# Editing a nanobody against a Flavobacteriaceae alkylphosphonate utilization protein

The target is an alkylphosphonate utilization protein from Flavobacteriaceae, possibly a single domain of it.

Target sequence: EDDENKVIHRDVNGVILSTGDSVVLIKDLKVKGSSMVAKQGTSVRNIRLDHENAEYIEGRVDGQTIVIITQYVKKI

Starting nanobody, numbered sequentially rather than by an antibody scheme: QVKLEESGGGLVQAGGSLRLSCAASERTFSIYAMAWFRQAPGAEREFVAVIRWSGGSTYYADSVKGRFTISRDNAKVTVYLQMNNLKREDTAVYFCAVITPVGITNLEGSADYWGQGTQVTVSS

Co-folded model of the target and the binder:
Amino acid sequence: EDDENKVIHRDVNGVILSTGDSVVLIKDLKVKGSSMVAKQGTSVRNIRLDHENAEYIEGRVDGQTIVIITQYVKKI
Amino acid sequence: QVKLEESGGGLVQAGGSLRLSCAASERTFSIYAMAWFRQAPGAEREFVAVIRWSGGSTYYADSVKGRFTISRDNAKVTVYLQMNNLKREDTAVYFCAVITPVGITNLEGSADYWGQGTQVTVSS
């Protein structure tokens, strides 16, 4: 399903992201559509990439599927 | 600005089927996903189904799995919800939604643009 990605996703530091990578949040973020605040340092494992949208990644945090813009994450 | 028009709601007997449609008139925004949410009187709005605009992946609330199907027509910028084997607890206003995240969004918890809703009433 996730074919070779022709757009490049980069974390806040410009490091290239790939499907399956793990990232951490670089600051506390209110999660729209949840009462959760995702704390700085929260890890998101096994991210998925949208091969048409360089701005977005998906992952799961506390049982929720979240969409995150890449400016708020750092690859670990 | 996105304009969302839902249609297809109505009164249906338990066990019956309805098909909802929602057309988006805006073509200048990138659409990440389109979704259906619903709200029963006195309750909070709850997630029903979402479909990614690219690739067509779908997610469903557990309460509707196997009975509801979300689909899309990218050319018409339209999302559909086929609702089968309807139950009294499915009675609600159904909202069409567009997701275009600018920060961090629970894909099953909220959206960025909302329609005005269409009533679905399931009688016994």

All structures and binding outcomes here come from computational prediction, not from measurement.

## Round 1: R52H, T100L and P101K

With R52H in CDR2 and T100L and P101K in CDR3, the predicted complex seems far more loosely bound. In the starting design, binder Arg52 forms a salt bridge with target Glu58, Pro101 rests against target Tyr56 and Val67, and Thr100 has no steady contact. The variant finds no reliable pose, so the loss cannot be traced to one edit. The starting design remains the template, the best design so far.

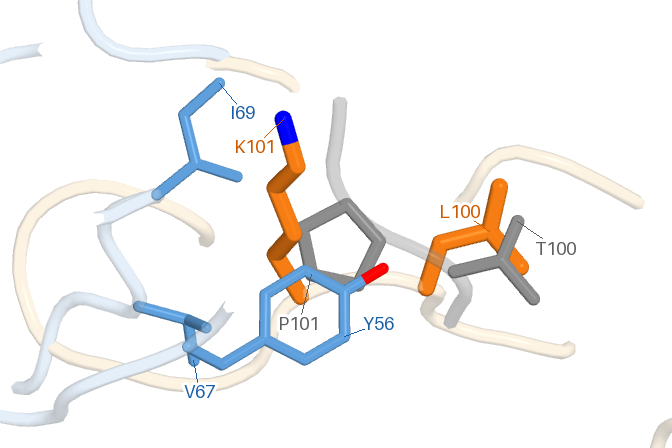
P101K and T100L overlaid on the template's pose near target Tyr56, Val67 and Ile69, with old side chains gray, new ones orange and target residues blue. Throughout, dashed lines are the polar contacts of just the one model drawn; the text goes by what most predictions agree on, which may be fewer bonds.

## Round 2: R52L

Next to the template, the R52L variant is predicted to bind better. Arginine at this CDR2 position pairs with target Glu58 but also lies near the like charge of target Arg48. Leucine gives up the salt bridge and still packs against Glu58.

Binder Tyr32 and Tyr59 gain hydrogen bonds to target Asp50 and Glu58, respectively, and the Thr100 backbone gains one to target Lys32. Tyr32 loses its packing on Glu58, and Pro101 its backbone bond to target Tyr56. In this setting, the new bonds and relief from repulsion may outweigh the losses. R52L enters the template.

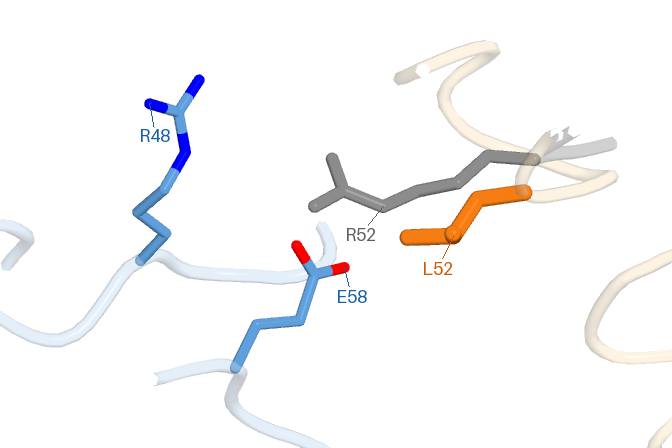
R52L beside target Arg48 and Glu58.

## Round 3: L52R, P101A, V102L and I104A

After L52R, P101A, V102L and I104A, modelled binding drops sharply. Besides restoring the arginine, these edits alter three CDR3 contacts: Pro101 with target Tyr56 and Val67, Val102 with target Lys32, and Ile104 with the hydrophobic patch of target Leu29, Val31, Ile66 and Ile68. No dependable pose emerges to show which change matters, and the template stays.

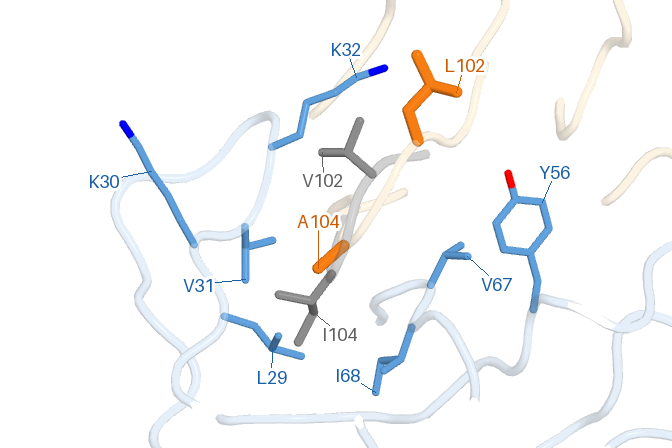
I104A and V102L with target Leu29, Lys30, Val31, Lys32, Tyr56, Val67 and Ile68.

## Round 4: P101K, I104A and N106D

With P101K, I104A and N106D, the modelled complex seems much less tightly bound. In the template, binder Asn106 bonds to the backbone of target Lys32 and to Gln64, and packs against Gly33. The variant puts a charge here and another in place of Pro101 while trimming Ile104. Its placement is too uncertain to separate these effects, and it is set aside.

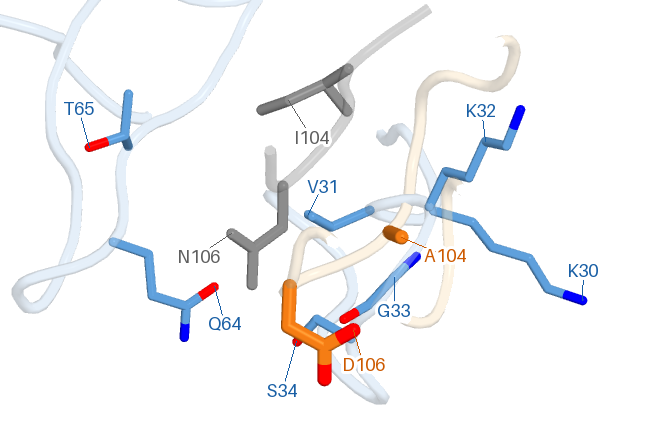
I104A and N106D overlaid on the template's pose near target Lys30 to Ser34, Gln64 and Thr65.

## Round 5: V102K, I104S, G109L and S110L

The variant with V102K, I104S, G109L and S110L is predicted to bind far worse than the template. Binder Val102 and Ser110 both lie against target Lys32, and Gly109 grazes target Gly33. A lysine beside Lys32 could be repelled, two leucines could crowd the loop, and serine is a polar substitute for Ile104. Without a credible pose these remain conjectures. The template is unchanged.

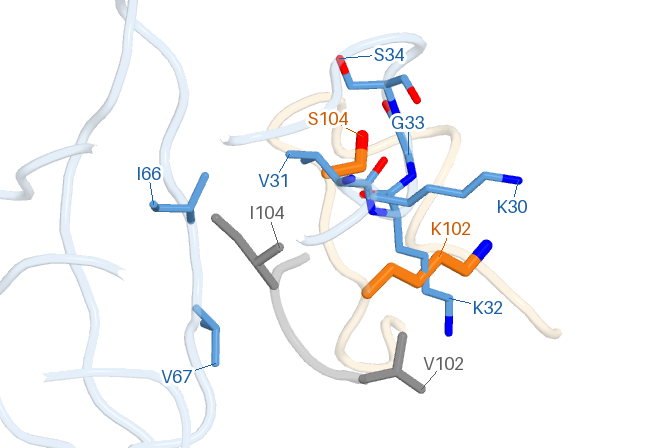
I104S and V102K overlaid on the template's pose near target Lys30 to Ser34, Ile66 and Val67.

## Round 6: Y32H, Y59F and G103A

Y32H, Y59F and G103A bring a steep fall in computed binding. Binder Tyr32, in CDR1, bonds to target Asp50 and packs on Tyr56 and Val67. Binder Tyr59 bonds to target Glu58 through a hydroxyl that phenylalanine lacks, and Gly103 pairs its backbone with target Ile69. The variant has no settled pose, leaving the cause open, and is discarded.

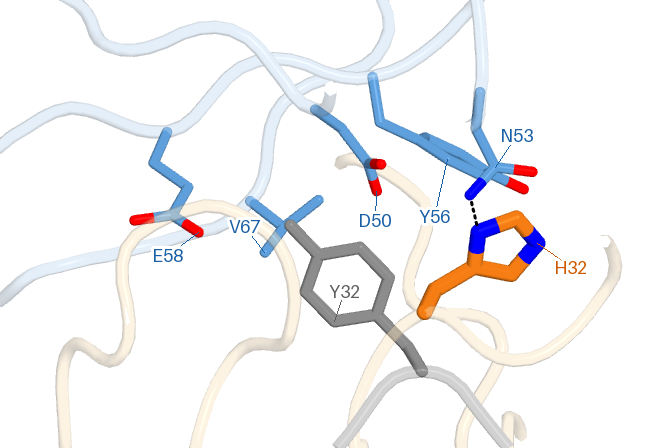
Y32H with target Asp50, Asn53, Tyr56, Glu58 and Val67.

## Round 7: P101Y

With P101Y alone, the predicted complex seems far looser. Proline restrains the CDR3 backbone and fits against target Tyr56 and Val67. Tyrosine is bulkier and frees that backbone, and the variant cannot be placed with confidence. This template may have no suitable room for the ring, and it keeps Pro101.

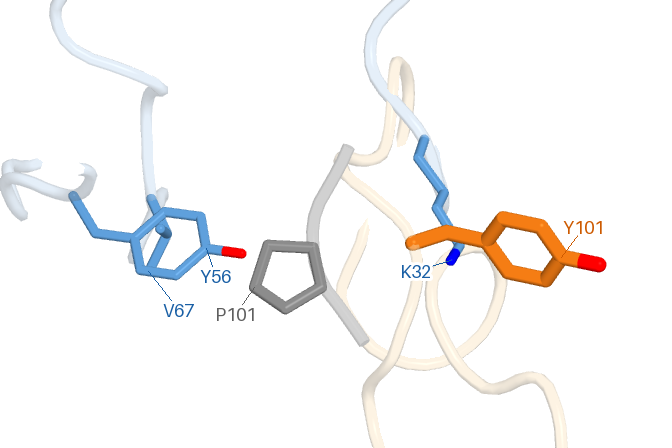
P101Y overlaid on the template's pose near target Lys32, Tyr56 and Val67.

## Round 8: Y32L, V102A and I104A

Compared with the template, the variant with Y32L, V102A and I104A is predicted to bind far better. Binder Leu32 gives up the bond to target Asp50 but keeps the packing on Tyr56 and Val67. Ala102 still touches target Lys32. Ala104 no longer reaches target Ile66 and Ile68, yet retains Leu29, Val31 and the backbone bond to Lys32.

Elsewhere, binder Leu52 reaches target Val67, the Gly55 backbone bonds to target Glu52, and Thr100 adds a side-chain bond to target Lys32. Binder Pro101 and Ser54 lose packing. Smaller side chains may let the loops settle more favorably, though no single edit can be credited. I104A, also present in rounds 3 and 4, is evidently tolerated in this company. All three edits join the template.

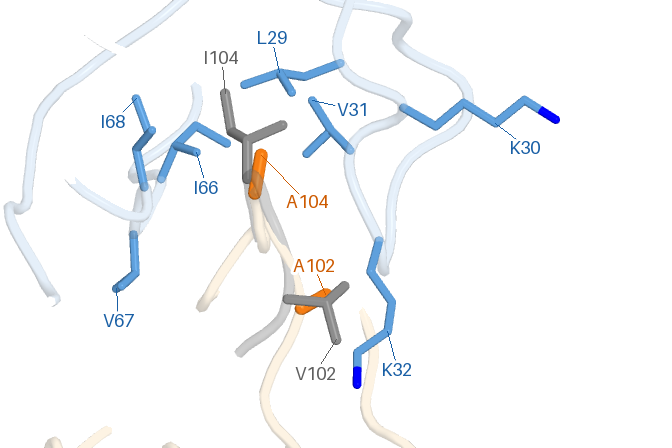
I104A and V102A with target Leu29 to Lys32 and Ile66 to Ile68.

## Round 9: Y59K, T100S and G103A

After Y59K, T100S and G103A, predicted binding falls a long way. Binder Tyr59 bonds to target Arg48 and Glu58 and packs on Arg48 and Thr65, whereas lysine makes no lasting contact. Ser100 keeps only the backbone bond to target Lys32. Ala103 holds the pairing with target Ile69 and adds contact with Tyr72, but binder Leu32 and Leu52 both lose target Val67. Together the losses probably outweigh that one gain, and the template stands.

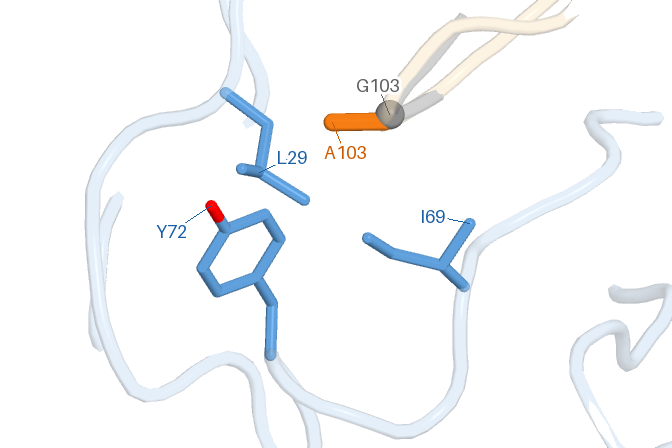
G103A with target Leu29, Ile69 and Tyr72.

## Round 10: P101Y

With P101Y on the current template, the computed complex seems much more loosely bound. Pro101 now only brushes target Lys32 and Tyr56, while tyrosine packs on Tyr56 and bonds to target Asn53. However, binder Leu32 loses Tyr56, and Gly55 loses its bond to target Glu52. The ring appears to gain contacts at its neighbors' expense, and the edit is not kept.

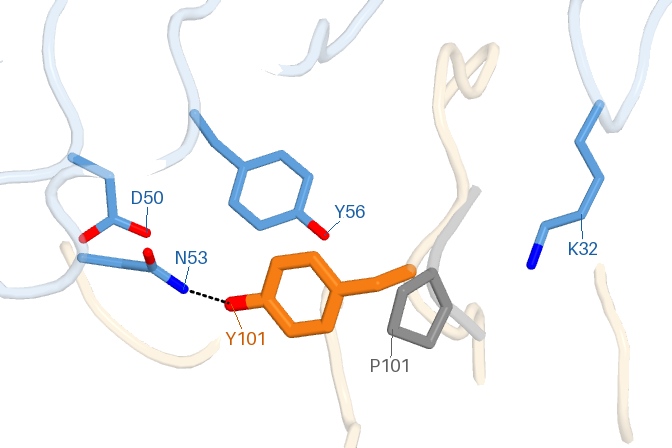
P101Y with target Lys32, Asp50, Asn53 and Tyr56.

## Round 11: T105S

The T105S variant is expected to bind far worse than the template. Both residues pair their backbone with target Val67, but only threonine packs against target Lys32. Its methyl group may supply that contact, and its branched side chain may favor an extended backbone, although the one lost contact hardly explains so large an effect. Thr105 stays.

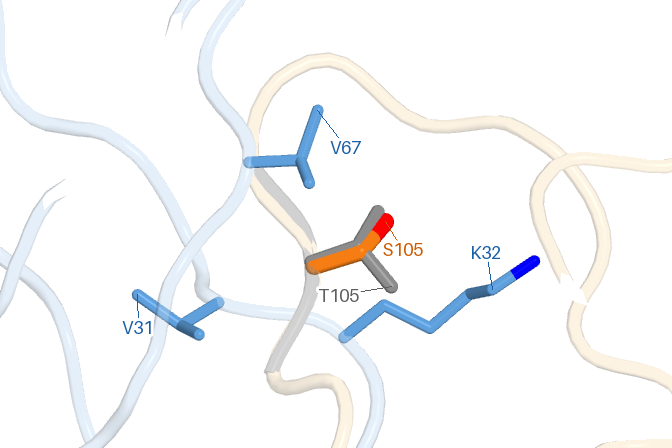
T105S with target Val31, Lys32 and Val67.

## Round 12: T100D

T100D lowers modelled binding. Aspartate might seem a natural partner for target Lys32, but it forms no salt bridge and loses threonine's side-chain hydrogen bond, leaving only the backbone bond. Binder Ser110 gains packing on that lysine, while Leu32, Gly55 and Glu108 each lose a contact. Geometry seems to matter more than charge here, and the template keeps Thr100.

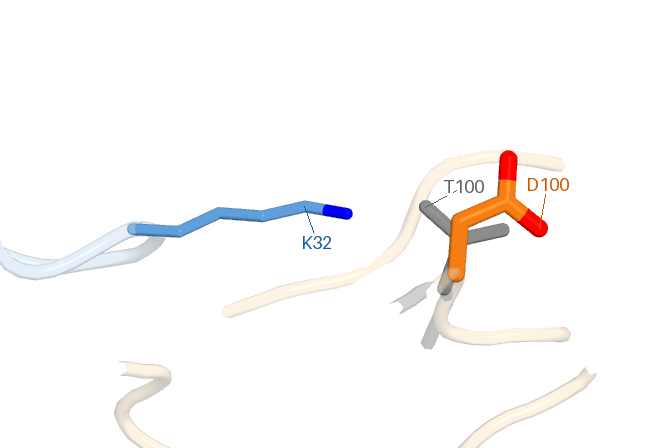
T100D beside target Lys32.

## Round 13: S54K, A104E, N106W and E108Q

With S54K, A104E, N106W and E108Q, the predicted association seems far weaker. In the template, binder Ser54 bonds to target Asp50, Glu108 to target Thr65, and Asn106 to target Lys32, Gly33 and Gln64. Glutamate at 104 would face hydrophobic target Leu29 and Val31, and tryptophan may be too large for 106. No trustworthy pose is available to test either idea, and the edits are dropped.

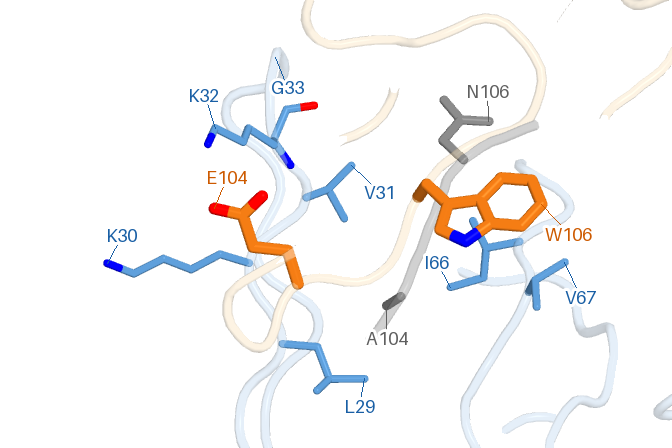
N106W and A104E with target Leu29 to Gly33, Ile66 and Val67.

## Round 14: T105D

Against the template, the T105D variant is predicted to bind worse. Aspartate keeps the backbone bond to target Val67 and trades packing on target Lys32 for a salt bridge. Binder Ser110 gains contact with that lysine, but Glu108 loses its hold on target Thr65. As with serine, giving up threonine's shape appears costly, and the charge pair does not repay it. The template is retained.

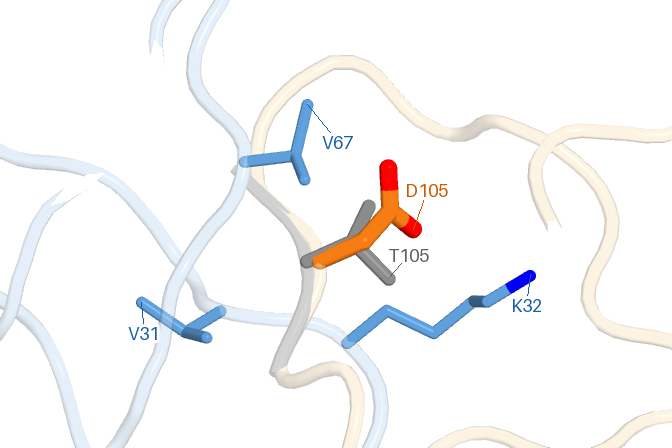
T105D with target Val31, Lys32 and Val67.

## Round 15: P101Y, T105S and A111G

After P101Y, T105S and A111G, computed binding drops heavily. Binder Tyr101 again meets target Asn53 and Tyr56, Ser105 again lacks packing on target Lys32, and position 111 has no steady contact before or after. Binder Gly55 and Asn106 lose bonds to target Glu52 and Gly33, respectively. Two of these edits are each unfavorable on this template, and the glycine does not rescue them. None is carried forward.

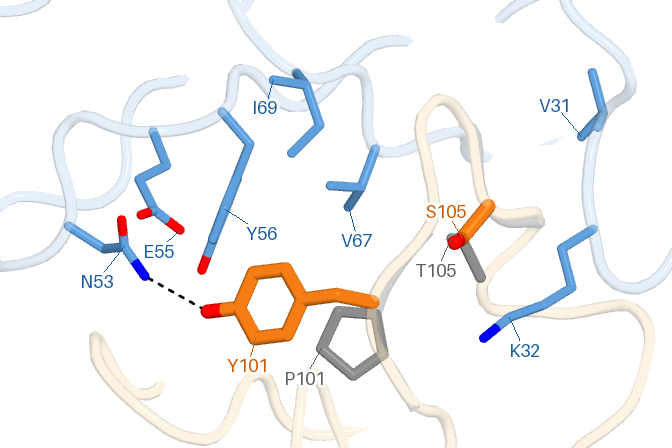
T105S and P101Y with target Val31, Lys32, Asn53, Glu55, Tyr56, Val67 and Ile69.

## Round 16: L32D, Y59L and S110T

With L32D, Y59L and S110T, the modelled complex seems much looser. Aspartate replaces a leucine that packs on target Tyr56 and Val67, and leucine at 59 cannot make tyrosine's bonds to target Arg48 and Glu58. Binder Ser110 only skims target Gly33. The first two edits are plausible causes, but the pose is too uncertain to say. The template holds.

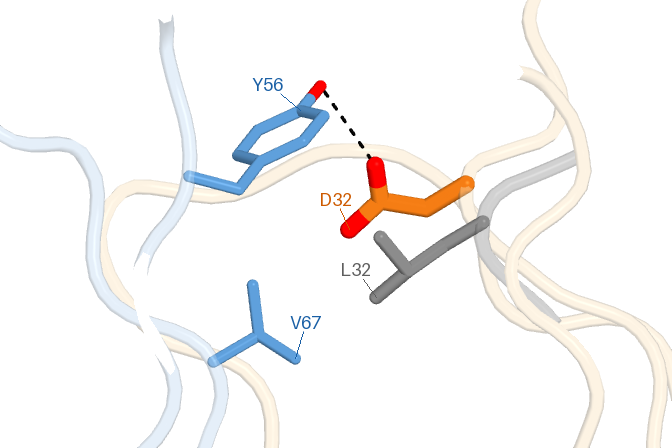
L32D with target Tyr56 and Val67.

## Round 17: L52R, P101Y, N106D and A111G

Next to the template, the variant with L52R, P101Y, N106D and A111G is predicted to bind better. Binder Arg52 trades leucine's packing for salt bridges with both target Asp50 and Glu58. Tyr101 packs on target Tyr56 and now bonds to Asp50 rather than Asn53. Asp106 keeps the contacts with target Lys32, Gln64 and Ile66 and exchanges Gly33 for Ser34. Gly111 makes no steady contact.

Binder Ser54 gains contacts with target Glu52, and Leu107 with target Thr65, while Leu32, Gly55 and Ser57 each lose one. Arginine and tyrosine both fare worse in other settings, so their shared hold on Asp50 may depend on the combination. No edit is isolated, and all four enter the template.

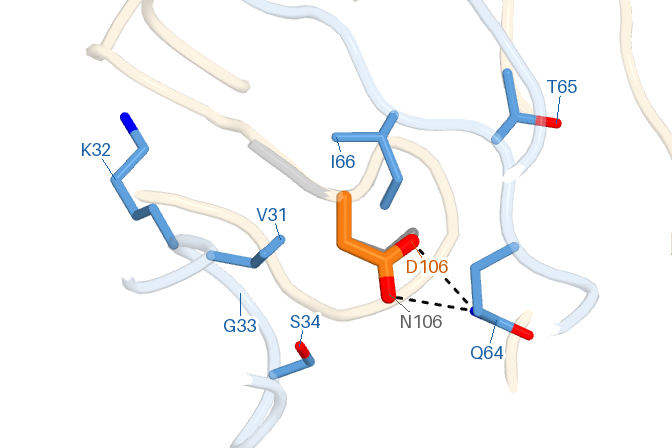
N106D with target Val31 to Ser34 and Gln64 to Ile66.

## The final design

The round 17 design is the best overall, with a confidently modelled interface and far better predicted binding than the start. It carries Y32L, P101Y, V102A, I104A, N106D and A111G, with Arg52 restored.

Final sequence: QVKLEESGGGLVQAGGSLRLSCAASERTFSILAMAWFRQAPGAEREFVAVIRWSGGSTYYADSVKGRFTISRDNAKVTVYLQMNNLKREDTAVYFCAVITYAGATDLEGSGDYWGQGTQVTVSS

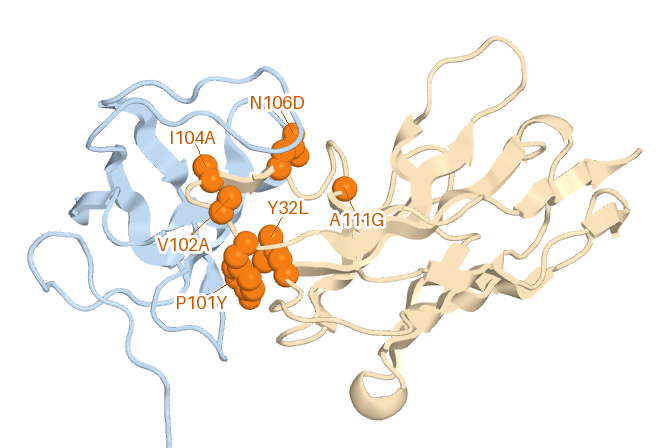
The final complex, with the target pale blue, the binder pale orange and side chains that differ from the start as orange spheres.

## What the target wants from a binder

The predictions favor a CDR3 that pairs backbone to backbone with the target. Binder Gly103, Thr105 and Leu107 follow target Ile69, Val67 and Thr65, while positions 104 and 106 hold target Lys32. That lysine is also met by binder Thr100, Ala102 and a salt bridge from Asp112.

Threonine is preferred at binder positions 100 and 105, and asparagine or aspartate suits 106. Alanines at 102 and 104 do well together with Leu32, which covers target Val67. In CDR2, the models favor keeping Tyr59 against target Glu58 and Thr65. Positions 52 and 101 depend on context: leucine and proline serve in earlier templates, while arginine and tyrosine serve when both reach target Asp50.

The predictions discourage serine at 105 and aspartate at 100 or 105, despite the nearby lysine. Less certainly, since these changes come only in groups, they disfavor charged or polar residues at binder positions 32 and 104, lysine at 101, and replacing Tyr59 or Gly103.